# Tuning a minibinder against a double-stranded beta helix enzyme

The surface covered by this binder ran from an exposed helix on the target, across several strands, to the loops beside them, mixing hydrophobic side chains with charged and polar ones. The target was a metal-dependent enzyme of the double-stranded beta helix superfamily, from Pseudomonadota, and the 75-residue minibinder faced it with its first two helices. All structures and binding effects here were computed, and none were measured.

Target sequence: MQPTALDHFIELAREGWDGLTTSNVIRLRRLLQNLAKTSAEEPWLAQIHADRPEMVELYTDPEHGYRLLAHTEPQGLYRMPHDHGAGWVLYALQYGALEMSTYQPITDKRGRTRLVSRGCDTLIPGDCRVFLPGDIHDPRCVSDYIVQFRLTSSDFKLEKKEGRMIQYLDQGSMA

Starting binder: MFTPEERREAHELLDQRLRNAHAYYRLYRNNPQAREELKDMLRALARLFKDLVDRSPEFRRHYEEFLRIYREVFG

A model of the two together, with the target as the first chain:
Amino acid sequence: MQPTALDHFIELAREGWDGLTTSNVIRLRRLLQNLAKTSAEEPWLAQIHADRPEMVELYTDPEHGYRLLAHTEPQGLYRMPHDHGAGWVLYALQYGALEMSTYQPITDKRGRTRLVSRGCDTLIPGDCRVFLPGDIHDPRCVSDYIVQFRLTSSDFKLEKKEGRMIQYLDQGSMA
Amino acid sequence: MFTPEERREAHELLDQRLRNAHAYYRLYRNNPQAREELKDMLRALARLFKDLVDRSPEFRRHYEEFLRIYREVFG
Repeated sequence: MQPTALDHFIELAREGWDGLTTSNVIRLRRLLQNLAKTSAEEPWLAQIHADRPEMVELYTDPEHGYRLLAHTEPQGLYRMPHDHGAGWVLYALQYGALEMSTYQPITDKRGRTRLVSRGCDTLIPGDCRVFLPGDIHDPRCVSDYIVQFRLTSSDFKLEKKEGRMIQYLDQGSMA
Repeated sequence: MFTPEERREAHELLDQRLRNAHAYYRLYRNNPQAREELKDMLRALARLFKDLVDRSPEFRRHYEEFLRIYREVFG
């Protein structure tokens, strides 16, 4: 059996894994972009398109704890602004179009957190975005559906359980 | 050593992260309920900057600016 594009990604990511360093983030962005350009004719990726799962775990590294996930999202799905605490993630789009804004937090005169937009752009297939600690973003699926890969630094369930992740709901509307 | 394209990418990443550090420092000053979370974010960012400066001295200004923020938070 010949190695798949997924097999190659896993091997290369493991070989040079150096945690949260600028060099490793740049390297991983390139690797994940290459994976996102994989032909949908590869059986594992064709199956994701057919089944459109909310999430599939493609790989979890037993040594360093990072995870490669695939997600599909339907048209119009919006995920409110959030960060990942001390965690970091790379998003790469394989199919569709994903509108993405980023934000900067400020404190108003009454001590409430508000978000100011840093801009909005649209990811297309082959694009990869890096969200490091402190990056606040909100994705919206603006195509019929998307297929995206997420390379996460850890299982974010623990970060969320320990209260280390900040979700930025519309705090102006929350009393 | 970075290629020219990687150097541009490194500058973009660090500029954005330094803006984040400034934003979270301001939030830290005015939001004591989230102080530990903001400290965790700053610790993670410190690793990103430190490693780069050790390898490419051209980024020393980014690190020094970040370090001023770090000291304001951690004393």

Each mutant was made from the best design so far, called the template, and compared with it. Target residues are always marked as such; all others belong to the binder.

## 1. A10M

With A10M in place, the target was predicted to be engaged far worse than by the template. A10, in the first helix, only grazed target T22 and I26, and the mutant could not be placed reliably. Methionine may have needed more room than that gap offered. Alanine stayed.

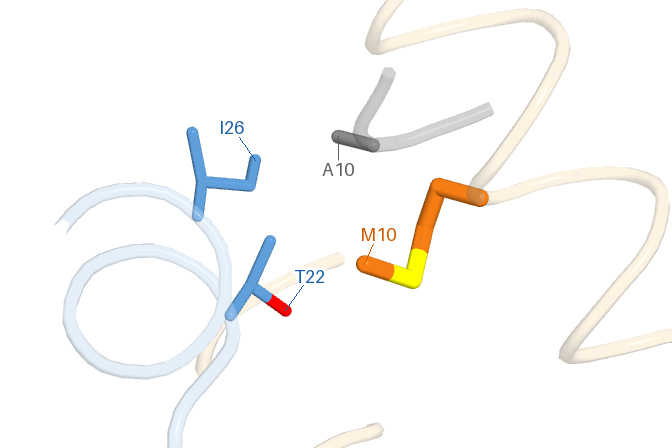
A10M beside target T22 and I26, with the old side chain gray, the new one orange and target residues blue. Throughout, dashed lines are the polar contacts of just the one model drawn; the discussion ignores those that don't recur across predictions.

## 2. E5Y, L13E, R17F

This mutant was expected to bind far more weakly than the template, and was dropped. Along the first helix, E5 had brushed target R30, L13 had rested on target V25, I26 and V130, and R17 had lain against target L132. No dependable binding mode remained. Pushing a charge into the hydrophobic patch at position 13 was a plausible cause, though not an isolated one.

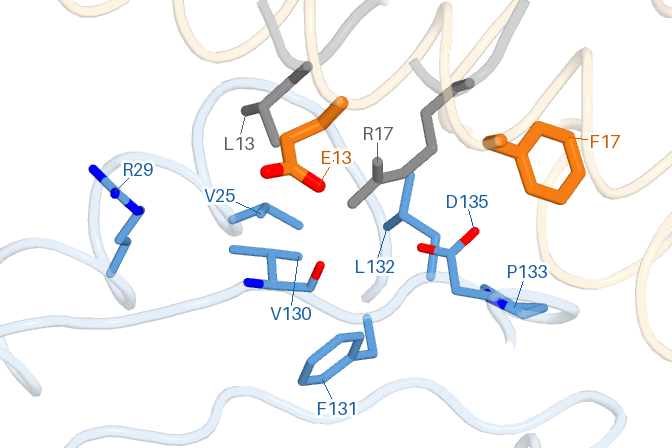
L13E and R17F near target V25, R29, V130, L132 and D135.

## 3. L45K

Against the target, L45K performed far worse than the template in the predictions. L45, in the second helix, had leaned on target P133, whereas the lysine mutant found no convincing position. A proline ring offers nothing to compensate a partly buried charge, which may explain the loss. Leucine was retained.

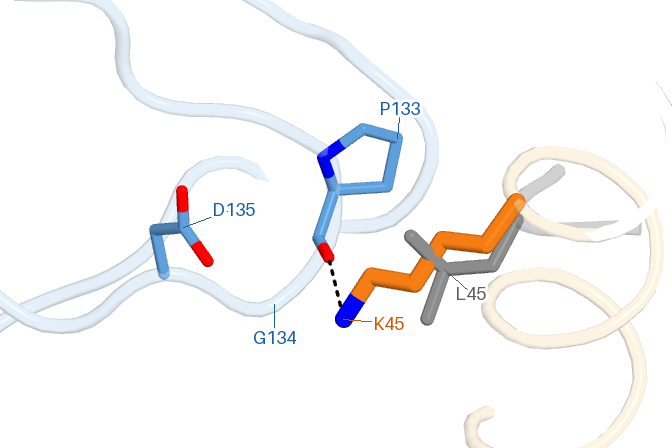
L45K with target P133, G134 and D135.

## 4. E6D, M41Q, L45A

According to the model, these substitutions likely diminished binding greatly. E6 had touched target I26 and formed a salt bridge with target R30, while M41 and L45 met target G85 and P133, respectively. The mutant's placement was uncertain. Shorter or more polar side chains probably gave up useful packing, but their shares could not be separated. None was kept.

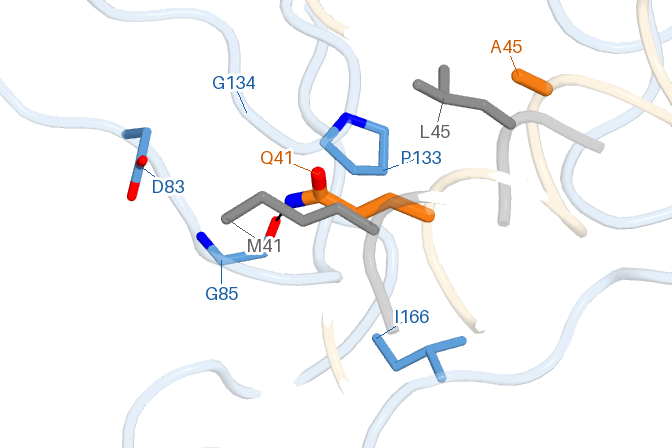
M41Q and L45A near target D83, G85, P133, G134 and I166.

## 5. L38K

On evaluation, L38K was predicted to bind about as strongly as the template. L38, in the second helix, had no persistent partner on the target, while lysine reached target D83 to form a salt bridge. Such pairs often only repay the cost of shedding water, which could be why nothing was gained. The template stood.

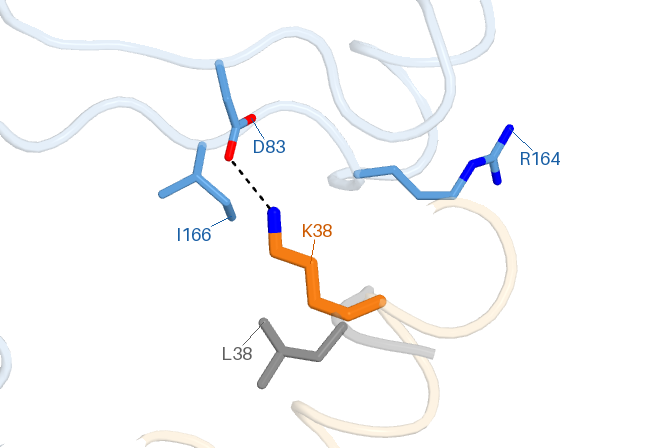
L38K with target D83, R164 and I166.

## 6. R17Y, A23N, D51Y

Honestly, this mutant looked like a step backward in the model. R17 had contacted target L132, A23 had fitted against target Q104 and P105, and D51 had sat on target T21, near the like charge of target D18. Despite removing that charge, the mutant gave no trustworthy complex and was discarded. The added bulk may have fitted poorly.

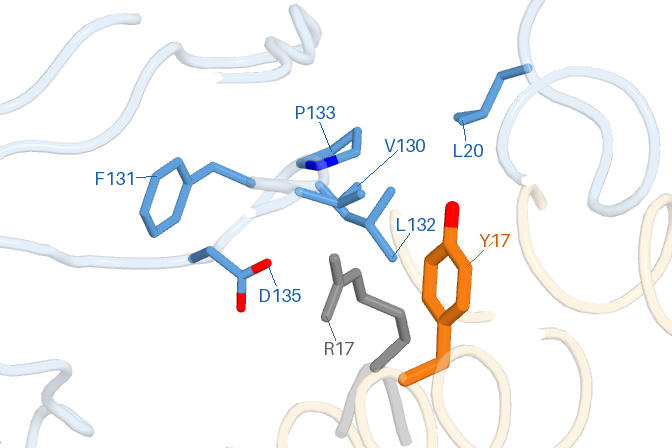
R17Y near target L20, V130, L132 and D135.

## 7. E6Q, E9R, L13I

With these substitutions, modelled engagement was far worse than the template's, so they were left behind. E6 and E9 had both touched target I26 and paired with target R30, while L13 covered the neighboring hydrophobic patch. No reliable arrangement emerged. Arginine may have been repelled by target R30, or beta-branched isoleucine may have fitted the patch badly.

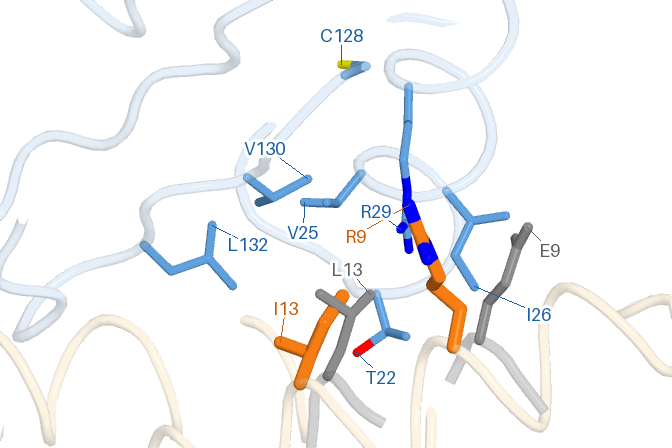
L13I and E9R laid onto the earlier design's pose, near target V25, I26, R29 and V130.

## 8. L27F, N30R, D40E

The computed expectation for this mutant was weaker binding than the template's. L27 had nestled against target P105 and T113, loop residue N30 had met target T107, and D40 had skimmed target A86 and R164. Every replacement was larger, so crowding was possible, but the mutant's position was too uncertain to tell. The template was unchanged.

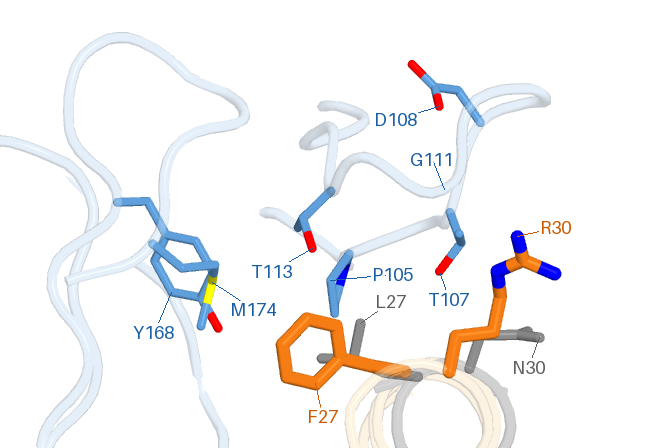
L27F and N30R near target P105, T107, D108 and T113.

## 9. H22N

H22N performed far better than the template in the predictions and replaced it. Neither histidine nor asparagine at this first-helix position made a lasting target contact. Elsewhere, L13 gained packing against target T22, D40 against target A86 and R47 against target L20, while L45 lost target P133. Direct contacts did not explain the gain; the helices may have settled differently.

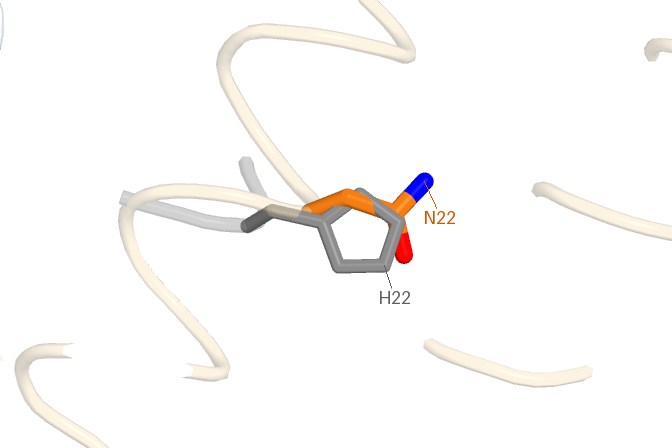
H22N, with no target residue close enough to be drawn.

## 10. Y28N

From what the model said, Y28N likely weakened binding severely. Y28, late in the first helix, had no stable contact with the target, yet the mutant lacked a credible bound position. Interface contacts could not account for this. The aromatic ring may have supported the binder's own fold, and it was kept.

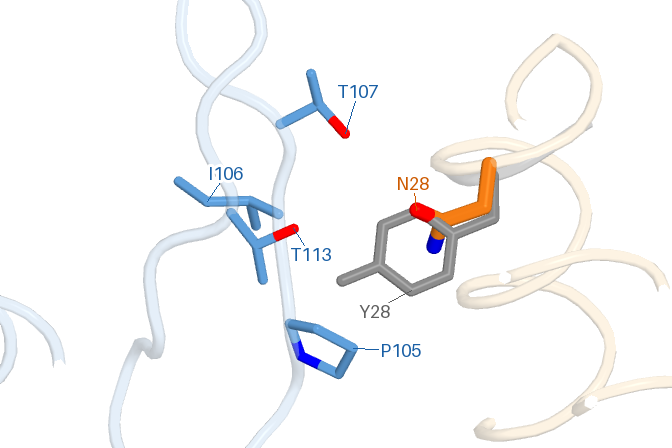
Y28N laid onto the earlier design's pose, with target P105, I106, T107 and T113.

## 11. E9V, A23L, E37Y

Once evaluated, this mutant was predicted to bind far more weakly than the template, and was rejected. V9 touched target I26 and R29 but lost the salt bridge to target R30. L23 still met target Q104, and position 37 moved from target I166 to target G85. L13, D40 and M41 also lost packing, suggesting that the combination disturbed how both helices sat.

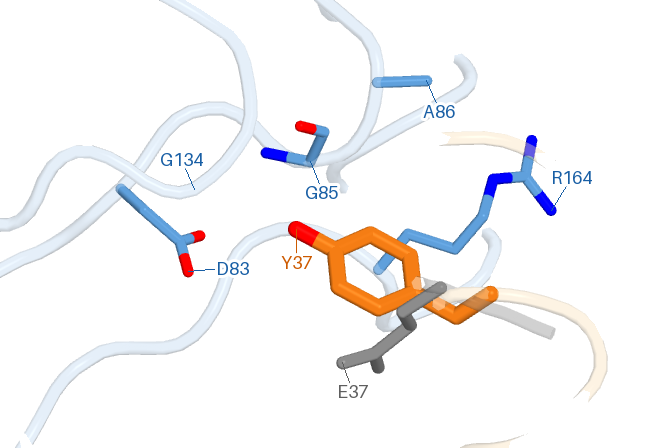
E37Y, with the old binder laid onto the new pose, near target D83, G85, A86 and R164.

## 12. E9F, R17A, L48M

This mutant looked like a predicted improvement, and it became the template. F9 gave up the salt bridge to target R30 but spread over target I26, R29 and V130, whose aliphatic portions suit an aromatic ring. M48 kept leucine's contacts with target L20 and L132 and its backbone hydrogen bond to target T22, losing target T21.

R17 had hydrogen-bonded to the backbone of target V130, lain on target L132 and paired with target D135. Alanine scarcely reached target L132, but neighboring Q16 took over those partners, hydrogen-bonding to the backbone and the aspartate. L13, E37 and D40 lost some packing. Either the new ring or this handover could have helped.

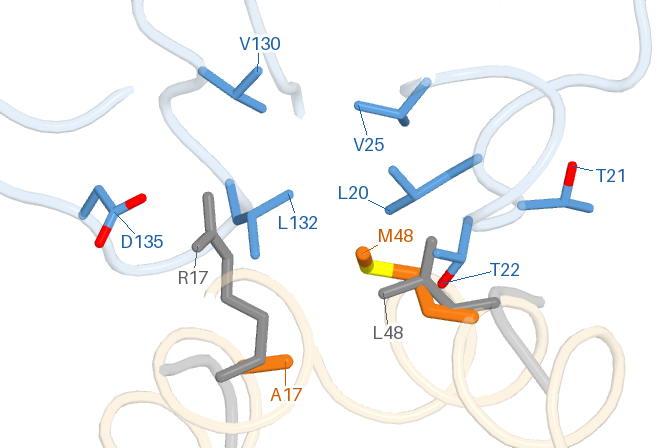
L48M and R17A with target L20, T22, V130, L132 and D135.

## 13. D51L

With D51L in place, the target was predicted to be engaged about as well as by the template. D51, in the second helix, had touched target T21 and hydrogen-bonded to target S23, whereas leucine held no steady contact. Those interactions apparently added little on balance. The substitution was not adopted.

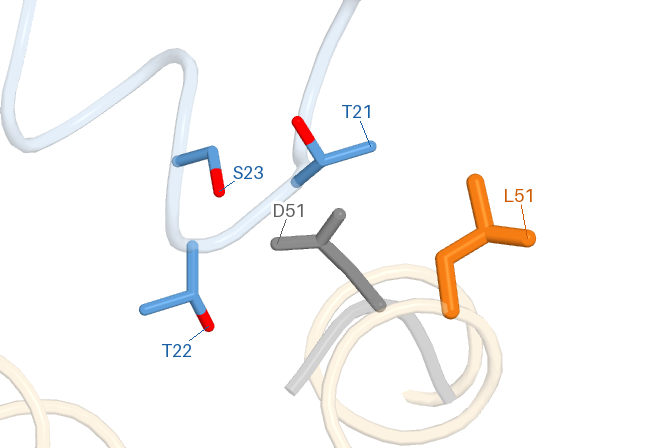
D51L beside target T21, T22 and S23.

## 14. L27P, R47K, M48V

One would have expected this mutant to bind more weakly than the template, and it was set aside. L27 had covered target P105, I106 and T107, but proline only brushed the last. K47 lost arginine's salt bridge and hydrogen bond to target D18, while V48 still held target L20 and T22 but left target L132. Y24 and R55 also lost hydrogen bonding. Proline's tendency to distort helices and the missing charge pair were both reasonable suspects.

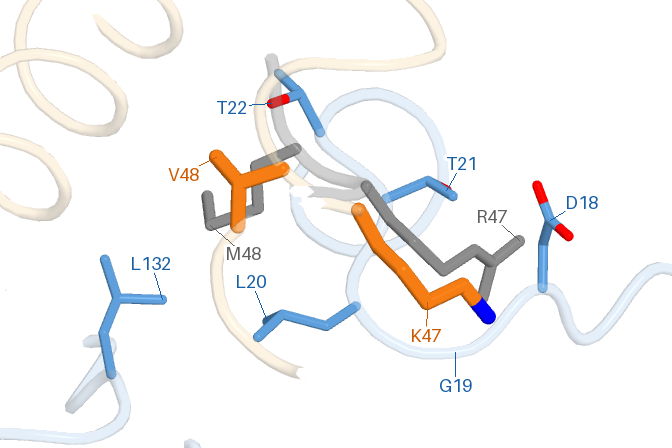
M48V and R47K near target D18, L20, T21, T22 and L132.

## 15. M48L

In the model, M48L performed on par with the template, so methionine stayed. Leucine preserved the contacts with target L20, T22 and L132, adding packing on target T21 and a hydrogen bond between its backbone and that of target L20. Either hydrophobic side chain seemed adequate, which pointed to E9F, R17A or both as the source of the gain in mutant 12.

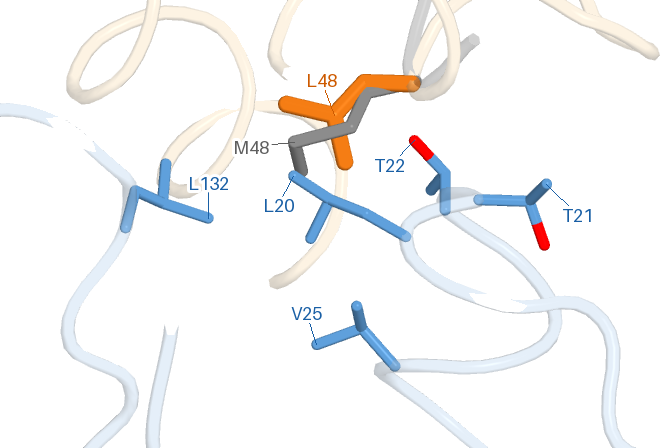
M48L with target L20, T21, T22, V25 and L132.

## 16. E6D, F9E, Y24V

By the model's account, these substitutions likely had no net effect on binding, and the template remained. D6 kept the salt bridge to target R30 but left target I26. E9 kept target I26, lost target V130 and paired with target R29 and R30. V24 barely reached target G134, giving up tyrosine's packing on target P105 and hydrogen bonds to target D83, Y168 and the G134 backbone. The new salt bridges may have offset those losses, or tyrosine mattered less than its contacts suggested.

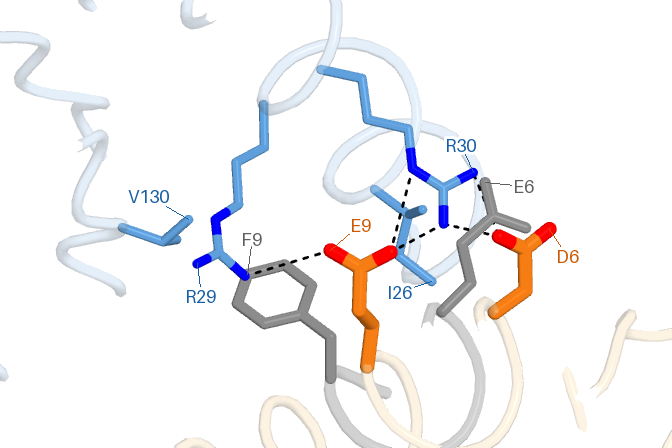
F9E and E6D near target I26, R29, R30 and V130.

## 17. E6Y

Evaluated alone, E6Y was computed to bind about as strongly as the template and was not carried forward. Tyrosine stayed against target I26 and traded the salt bridge with target R30 for a hydrogen bond to target S23. L13 and M48 gained packing, while F2 lost some. A negative charge at position 6 therefore seemed replaceable.

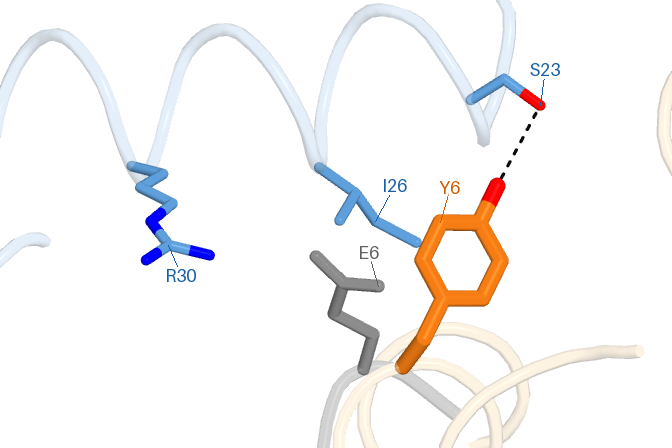
E6Y with target S23, I26 and R30.

## 18. F2Y, A10V, R19A

Frankly, this mutant looked like a large step backward in the predictions, and it was dropped. Y2 met target I26 as phenylalanine had, V10 pressed on target T22 and I26 where alanine had only grazed them, and R19A removed a like charge near target R118. Despite new contacts elsewhere, L13 lost target V25, and Q16 lost target V130 and L132. Crowding at position 10 would agree with A10M, though valine was never tested alone.

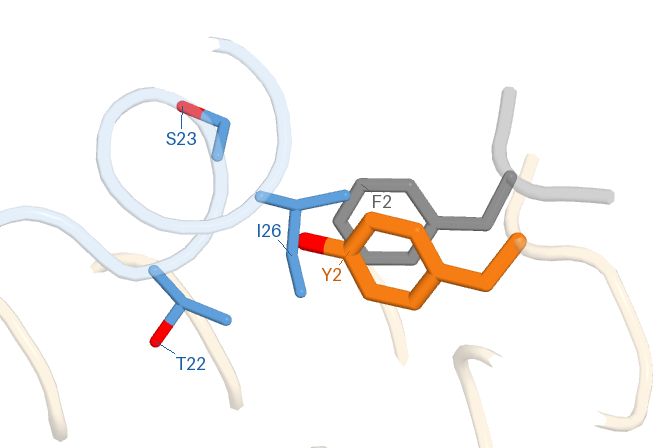
F2Y beside target T22, S23 and I26.

## The resulting design and what this target wants

The best design was mutant 12, carrying E9F, R17A, H22N and L48M. It was predicted to bind far better than the starting binder, with a confidently modelled interface.

Final binder: MFTPEERRFAHELLDQALRNANAYYRLYRNNPQAREELKDMLRALARMFKDLVDRSPEFRRHYEEFLRIYREVFG

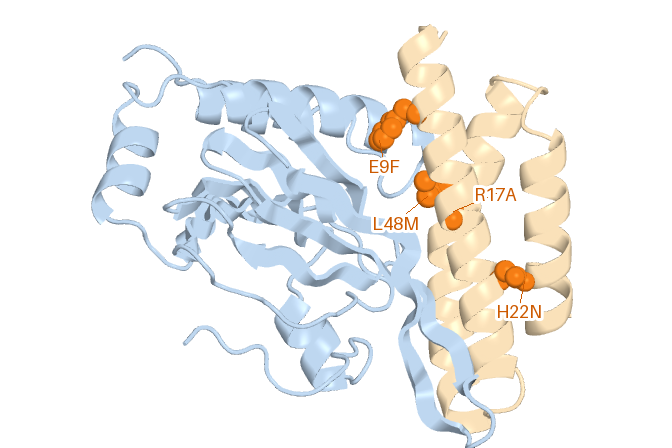
The whole final complex, with the target pale blue, the binder pale orange and side chains that differ from the start as orange spheres.

The predictions favored a hydrophobic center: leucine at 13 on target V25 and V130, leucine at 45 on target P133, and leucine or methionine at 48 on target L20 and L132. Around it, Q16 and N20 hydrogen-bonded to target D135, L27 covered target P105 through T107, and R47 paired with target D18, although none of these was tested alone. Phenylalanine at 9 was favored together with alanine at 17, while glutamate at 9 and valine at 24 were tolerated in one combination. Positions 6, 38 and 51 accepted quite different chemistry.

Away from direct contact, the predictions strongly preferred asparagine to histidine at 22, and tyrosine to asparagine at 28. They argued against bulk at 10 and lysine at 45 and, less directly, against charge at 13, arginine at 9 and proline at 27.